# Shaping a minibinder against a DinB-like protein

The target is a DinB-like domain-containing protein from Paenibacillaceae, and the sequence here may be just one domain of it.

Target sequence: MSDKMVAVLRRQFEPSLEMLQQLVEAGPDELWLDTKQKYWKHIFHTATSMKFWFRLQKEEEFIIPDFGRDITEALDEDCTDYPTKEEMTNYIQDIAGVARTFLDQLTDDNVLDPCVLFAEITKMDVVLMQIRHVQHHVGYCNSILNSNALEAVKWV

Starting binder, 89 residues: RRRRRLRRLRRFILQFFKVSDDLRRFLDRLIDADDPDEFEDIADDYLERNGEGKTIEELESSSSSSSSESSDEQILFLFFAAFKQDYDK

Modelled complex:
């Protein structure tokens, strides 16, 4: 009866978020520190994209943490430091809160309304785009794991 | 700092939203702008060339009609807001 479309979106979003979190635990320290494979950058980039898109107001300040060090999520830019796994886990948890707040505002009556950023992109589109994007980078990181003789994270 | 932030914004928009080659080139110019006046001149040039009847400042003040704005206008607005936010700090 209540908000069936939103329930479907939430049911599909939460497993994607869980798989992203699994990547932090799955990557051993030597892989995490390998600047050529960019394993943590894929994770950081993915979480940051969710922060950008799941805003409730157009004018919200967009701040990406650098943890006081030379850190960037950009796959095409170098940096000299890295987030610790604890820092990344905490960031993903913060972004999970942002995503859940966005989802909590959705109803079946408003899910097809424009998102706050672009009139041609619905709130439903924002959720689906993030699911697609998370799975894209989870797949990329799984390939990196496999290339290092490690198991892909579990599908959930 | 400002240029890094604007390059991040470009990245996130372009991942999920296709823009014309012309707008993409203008975004590169906007990222390199030194102050808000230069930014506005570049943005207004794009809006005029593409038949938009608004300036970037008018887009900022007309947020109540956001459903009628084009994707290009919204992208320029986001860049302008981000530019001013960093410049004021």

The site combines helical target residues, including H45, F52, W53, M129 and H133, with loops spanning roughly K58 to E77 and L117 to I121. All structures and changes in binding are computed, not measured.

Each variant is built on the best design so far, called the template, and compared with it. Mutations always refer to the binder. The first template is the starting design, which the model cannot place on the target with confidence.

## The binder's C-terminus and first helix

K89N replaces the binder's last residue, a lysine with no reliably modelled partner. Predicted binding is essentially unchanged, and the template stays. The binder's position remains uncertain, so there are no contacts to interpret.

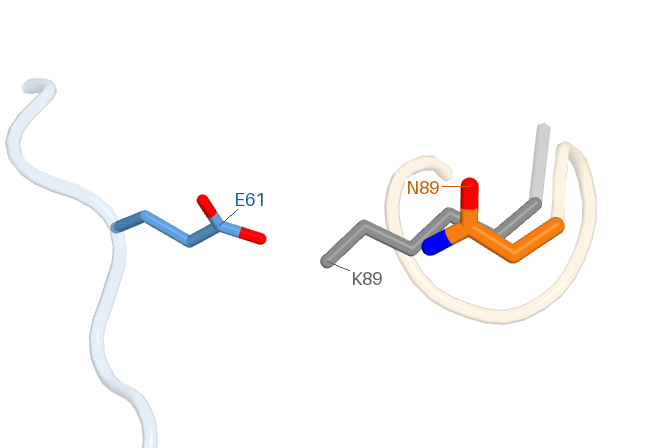
K89N near target E61, with the old side chain in gray, the new one in orange and the target in blue. In every panel, a dashed line is a polar contact in that particular model; the discussion ignores those that don't recur across predictions.

Q15E puts a negative charge in helix 1, where the glutamine likewise has no dependable contacts. This variant is far more likely to bind, by the model, and becomes the template. The binder now has a defined position, with its E15 hydrogen bonding to target H45 and H133 and resting against the latter. A carboxylate is a strong hydrogen-bond acceptor, and bridging these histidines plausibly anchors the helix.

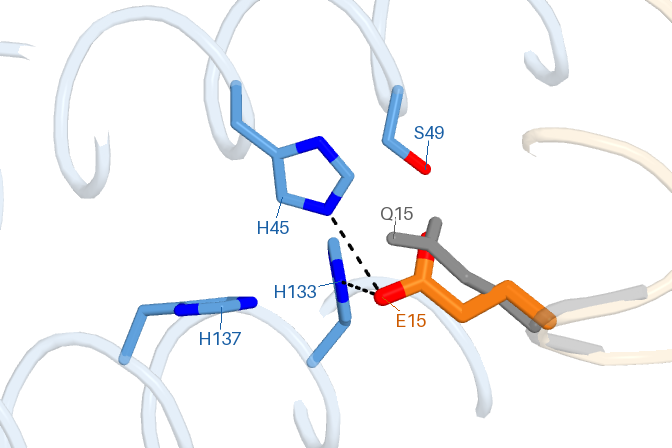
Q15E with target H45, S49, H133 and H137.

## Helix 1 and the loops around target F62 and E73

R8N, F12I and Q74G come together. Binder R8 lies against target I64, hydrogen bonds to T72 and forms a salt bridge with E73. Binder F12 nestles among target H45, T48, S49, F52, F62 and E73, while its backbone hydrogen bonds to W53. In helix 5, binder Q74 touches target F118 and hydrogen bonds to E120 and the A119 backbone.

The variant is predicted to bind more weakly and is dropped. N8 loses the salt bridge, I12 retains only target F52 and F62, and G74 merely grazes target L117 and F118. The combined loss of contact may be responsible, and glycine can also destabilize a helix, but no single mutation can be blamed.

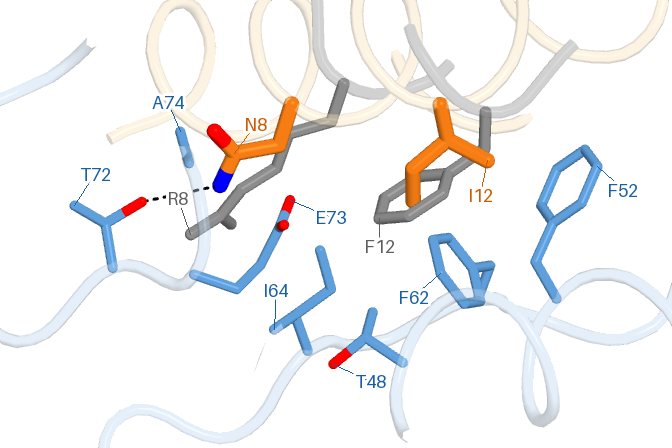
F12I and R8N with target T48, F52, F62, I64, T72, E73 and A74.

R8Q alone changes the arginine that meets target I64, T72 and E73. It is computed to be favorable and joins the template. Glutamine keeps the I64 packing and T72 hydrogen bond but gives up the salt bridge. Nearby, binder R4 picks up target D70 and T72, and binder R5 reaches the target F62 backbone. A small resettling of the helix may outweigh the lost charge pair.

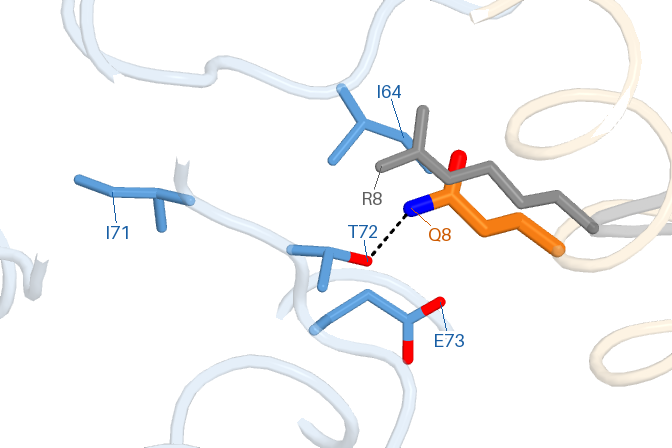
R8Q with target I64, I71, T72 and E73.

## Helix 5 and the target's E61 and F118 loops

Q85E alters a helix 5 glutamine that touches and hydrogen bonds to target E61. The model sees little difference, and Q85 stays. The glutamate still touches E61 but trades the hydrogen bond for neighboring like charges, a mismatch that this spot apparently tolerates.

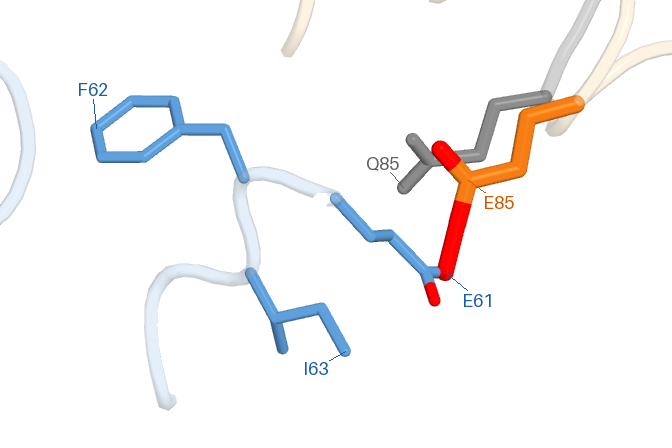
Q85E with target E61, F62 and I63.

The next variant combines F17L, S71L and F77S. Just past helix 1, binder F17 lies on target F118, E120 and I121. In helix 5, binder S71 hydrogen bonds to target E120, and binder F77 leans on target K58.

The trio is predicted to bind more tightly, and all are carried forward. L17 keeps target F118 and I121, L71 settles on target F118 and E120, and S77 has no persistent partner. Binder Q74 also hydrogen bonds again to target E120 and the A119 backbone. Surrounding the F118 ring with leucines may help, though the individual effects are not separated.

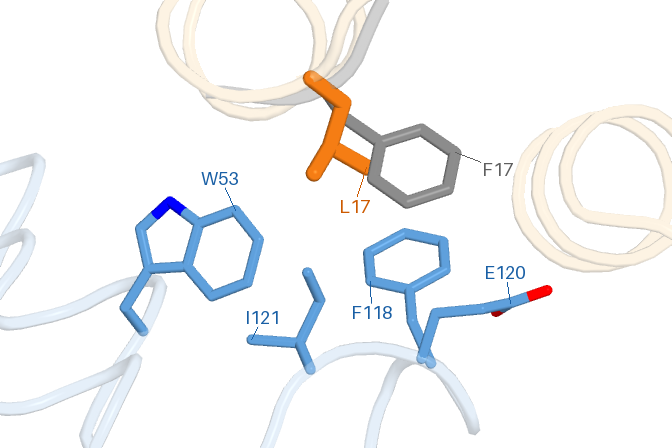
F17L with target W53, F118, E120 and I121.

## The hydrophobic center and its borders

I13L, F16N and L71K each replace a nonpolar residue. Binder I13 sits against target F52 and F118, binder F16 against target W53, M129 and H133, and binder L71 against target F118 and E120.

Binding is predicted to be much weaker, so the template is kept. L13 preserves its partners, but N16 loses target H133 and K71 loses target F118. The backbone hydrogen bond from binder F12 to target W53 also disappears. Putting polar groups on these hydrophobic surfaces is a likely cause, with each mutation's share unknown.

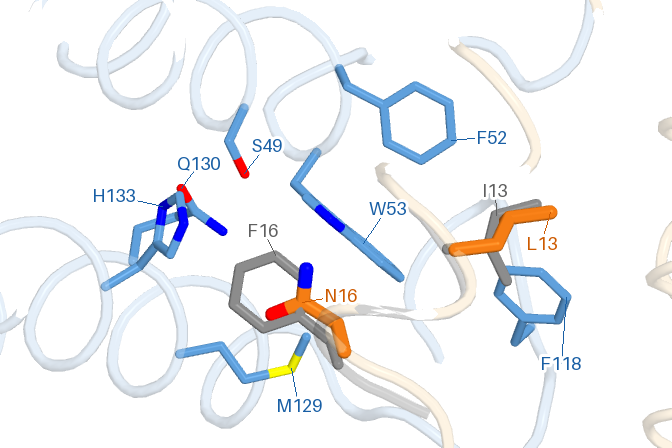
F16N and I13L with target S49, F52, W53, F118, M129, Q130 and H133.

R7H, Q8R and F12E all fall in helix 1. Binder R7 forms a salt bridge with target E77, binder Q8 touches target I64, and binder F12 fills the pocket around target S49, F52 and F62.

Predicted binding hardly moves, and none is adopted. H7 has no lasting contact, while R8 regains the salt bridge to target E73. E12 hydrogen bonds to target S49 and still touches F52 and F62. New polar contacts may offset the lost packing, so an aromatic ring at position 12 is not indispensable in this combination.

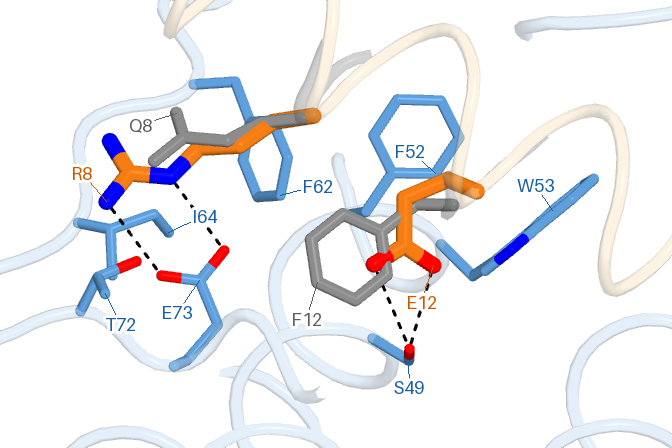
F12E and Q8R with target S49, F52, W53, F62, I64, T72 and E73.

R1S, F26N and S66D change the binder's N-terminus, helix 2 and a loop, respectively. None of the old residues has steady contact with the target. The set is computed to be favorable and enters the template. The new residues make no steady contact either, although binder R11 gains a salt bridge to target E77. The contacts do little to explain the improvement, which may be indirect.

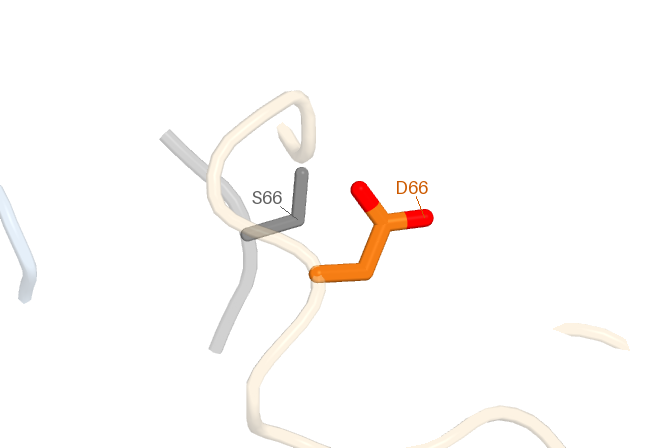
S66D, with no target residue close enough to be drawn.

F16W, S64W and S70R all add bulk. Binder F16 covers target W53, M129 and H133, while binder loop residues S64 and S70 just brush target K58 and E120, respectively.

The variant is about as likely to bind as the template, by the model, and is set aside. W16 extends to target R132, W64 lies on target K58 and L117, and R70 still scarcely reaches target E120. Binder F12 loses its backbone hydrogen bond and binder E15 its packing on target H133, which may cancel the benefit of added surface.

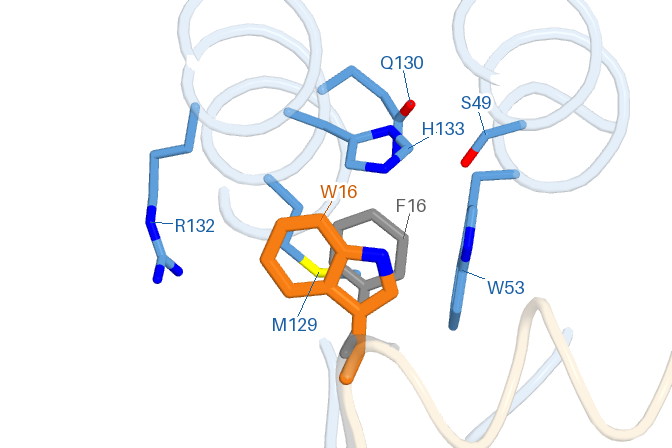
F16W with target S49, W53, M129, Q130, R132 and H133.

Q8N, L9I and L17K follow. Binder Q8 contacts target I64, binder L9 target F52, and binder L17 target F118 and I121. The computed effect is neutral, leaving the template as it is. N8 touches target F62 as well as I64, I9 keeps target F52, and K17 only skims target E120 and I121. New polar links, including one from binder R5 to target E61, may compensate for the leucine's lost packing.

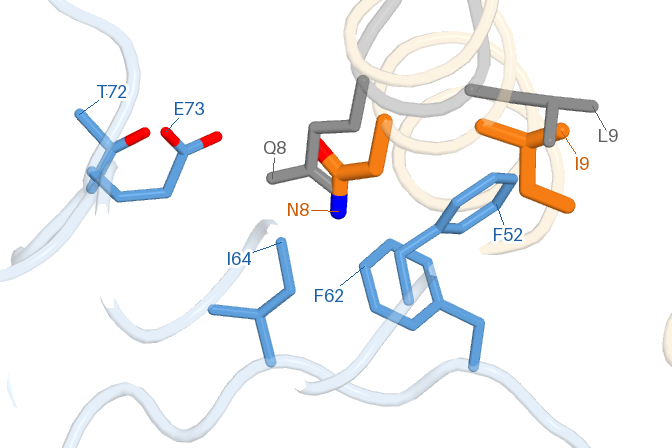
Q8N and L9I with target F52, F62, I64, T72 and E73.

## The polar rim and neighboring packing

L9M, R11A and Q74K are made together. Binder L9 rests on target F52. Binder R11 touches target H45 and A74 and forms salt bridges with E73, D76 and E77. Binder Q74 meets target F118, E120 and the A119 backbone.

No clear change in binding is predicted, and the variant is not retained. A11 loses the arginine's contacts, but M9 adds target F62, and K74 keeps target F118 while forming a salt bridge with E120. Binder R4 also pairs with target D70. Either the gains balance the losses, or R11's salt bridges contribute less than they appear to.

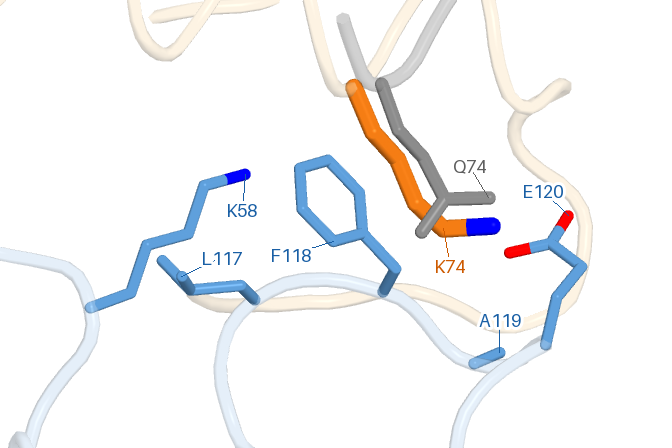
Q74K with target K58, L117, F118, A119 and E120.

R4K swaps a helix 1 arginine that only grazes target T72. Predicted affinity stays level, and R4 remains. Lysine makes similarly faint contact with target I71, as might be expected when one positive residue replaces another at the edge.

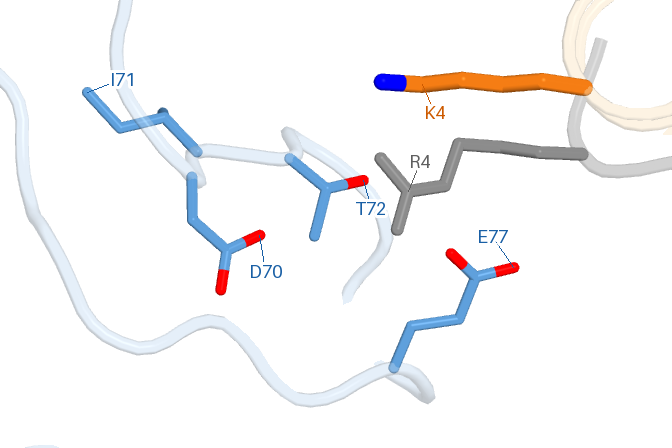
R4K with target D70, I71, T72 and E77.

I75V shortens a helix 5 side chain lying against target F118. The model finds it neither favorable nor unfavorable, so I75 is kept. Valine still reaches F118, suggesting that the missing carbon adds little.

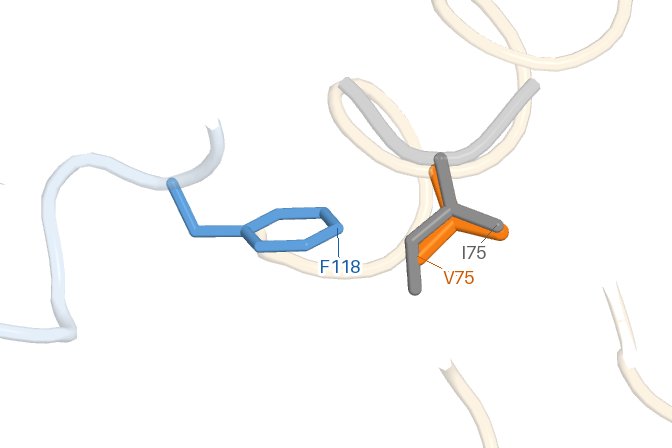
I75V with target F118.

R4K returns, now with S70G. Binder R4 and S70 have only glancing contact with target T72 and E120, respectively. The pair is predicted to bind much like the template, which stands. K4 has no steady partner and G70 remains barely in reach of target E120, so both positions seem peripheral.

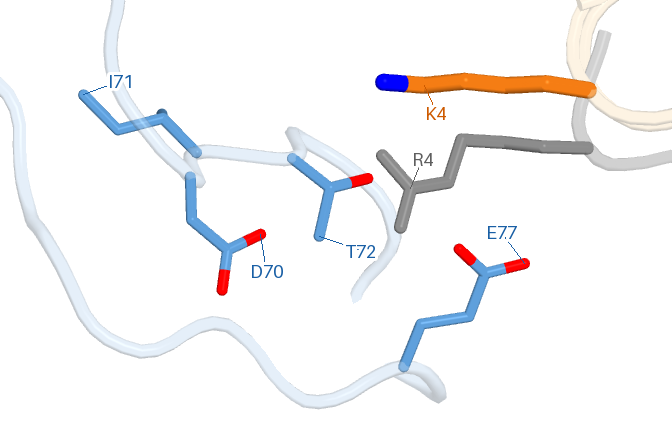
R4K, from the variant that also carries S70G, with target D70, I71, T72 and E77.

## Around target W53 and K58

F16M is paired with A81I. Binder F16 occupies the surface of target W53, M129 and H133, while binder A81, in helix 5, has no stable contact.

This variant is predicted to bind more tightly and becomes the template. M16 keeps the phenylalanine's partners, and I81 reaches target K58 and E59. Binder L17 now touches target W53, and binder Q85 hydrogen bonds to the target E59 backbone. Isoleucine may fill a gap against the nonpolar stems of K58 and E59, though methionine's flexibility could also contribute.

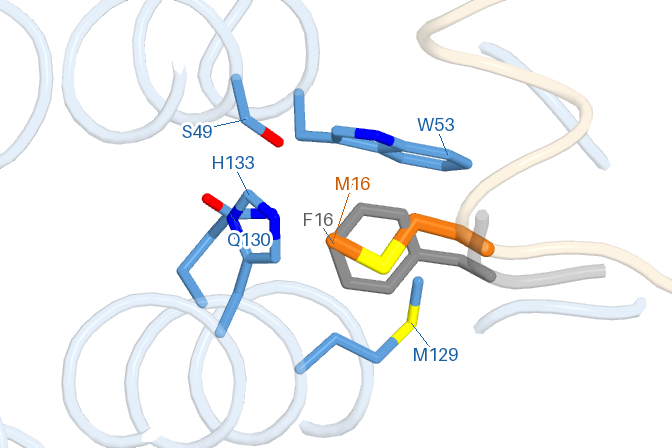
F16M with target S49, W53, M129, Q130 and H133.

L9V and M16F shrink the leucine on target F52 and restore a ring in place of the methionine on target W53, M129 and H133. Computed binding is about the same, and the template is unchanged. Both new residues keep those partners, although binder L17 loses target W53. This hints that A81I mattered more than F16M in the previous variant, but L9V clouds the comparison.

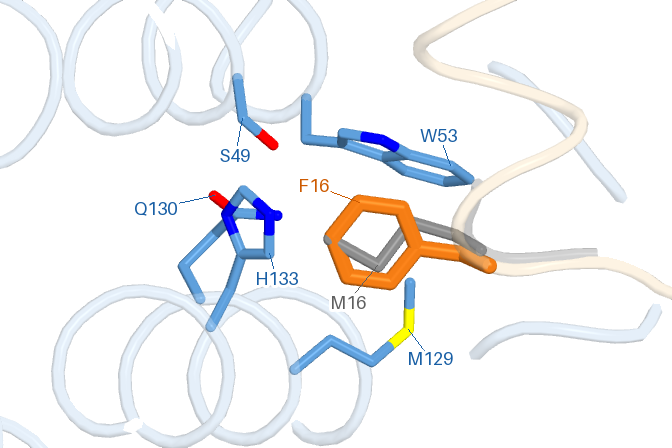
M16F with target S49, W53, M129, Q130 and H133.

L17Y and D66L replace a leucine packed on target W53, F118 and I121 and an aspartate just touching target A119. The pair is computed to be unfavorable and is discarded. L66 gains packing on target V116, F118 and A119, but Y17 loses target W53. Binder F12 also loses target F62 and its backbone hydrogen bond, and binder I13 loses target F52. Either mutation might be nudging helix 1 out of place.

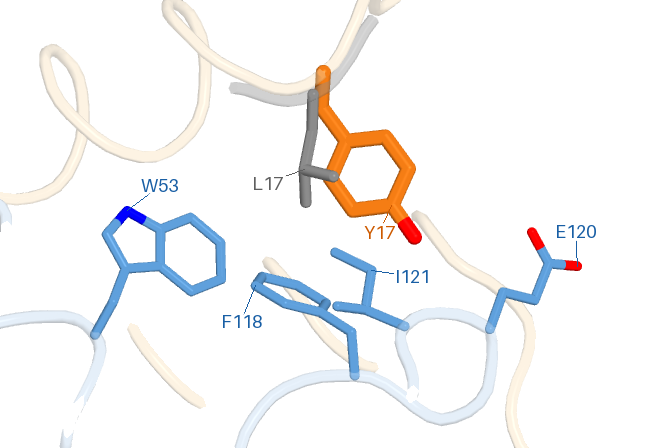
L17Y with target W53, F118, E120 and I121.

## What this target wants

The best design overall is the template produced by F16M and A81I, which also carries R1S, R8Q, Q15E, F17L, F26N, S66D, S71L and F77S. It has a confidently modelled interface and is far more likely to bind than the starting design, by the model.

Final binder: SRRRRLRQLRRFILEMLKVSDDLRRNLDRLIDADDPDEFEDIADDYLERNGEGKTIEELESSSSSDSSESLDEQILSLFFIAFKQDYDK

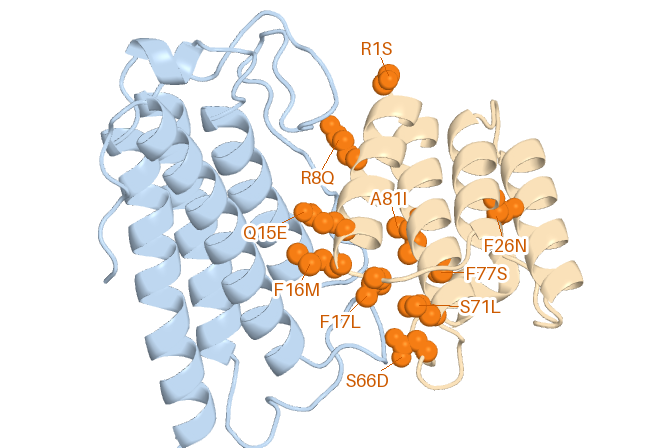
The final complex, with the target in pale blue, the binder in pale orange and side chains that differ from the start as orange spheres.

Above all, the predictions favor glutamate at binder position 15, bridging target H45 and H133. Around it, they favor a nonpolar face on helix 1: binder L9, F12 and I13 against target F52, and methionine or phenylalanine at 16 against target W53, M129 and H133. Binder L17, L71 and I75 gather around target F118, and binder I81 extends the packing to target K58 and E59, although most of these positions were changed only in groups.

The rim suits polar side chains and tolerates more variety. Glutamine is preferred to arginine at binder position 8 when changed alone. Binder R5, R7 and R11 pair with the acidic target loop, and glutamine or lysine at binder position 74 can engage target E120.

The predictions discourage making binder positions 16 and 71 polar together, trimming 8, 12 and 74 at once, or combining tyrosine at 17 with leucine at 66. Extra contacts at the edge appear to offer little when they come at the expense of helix 1's fit.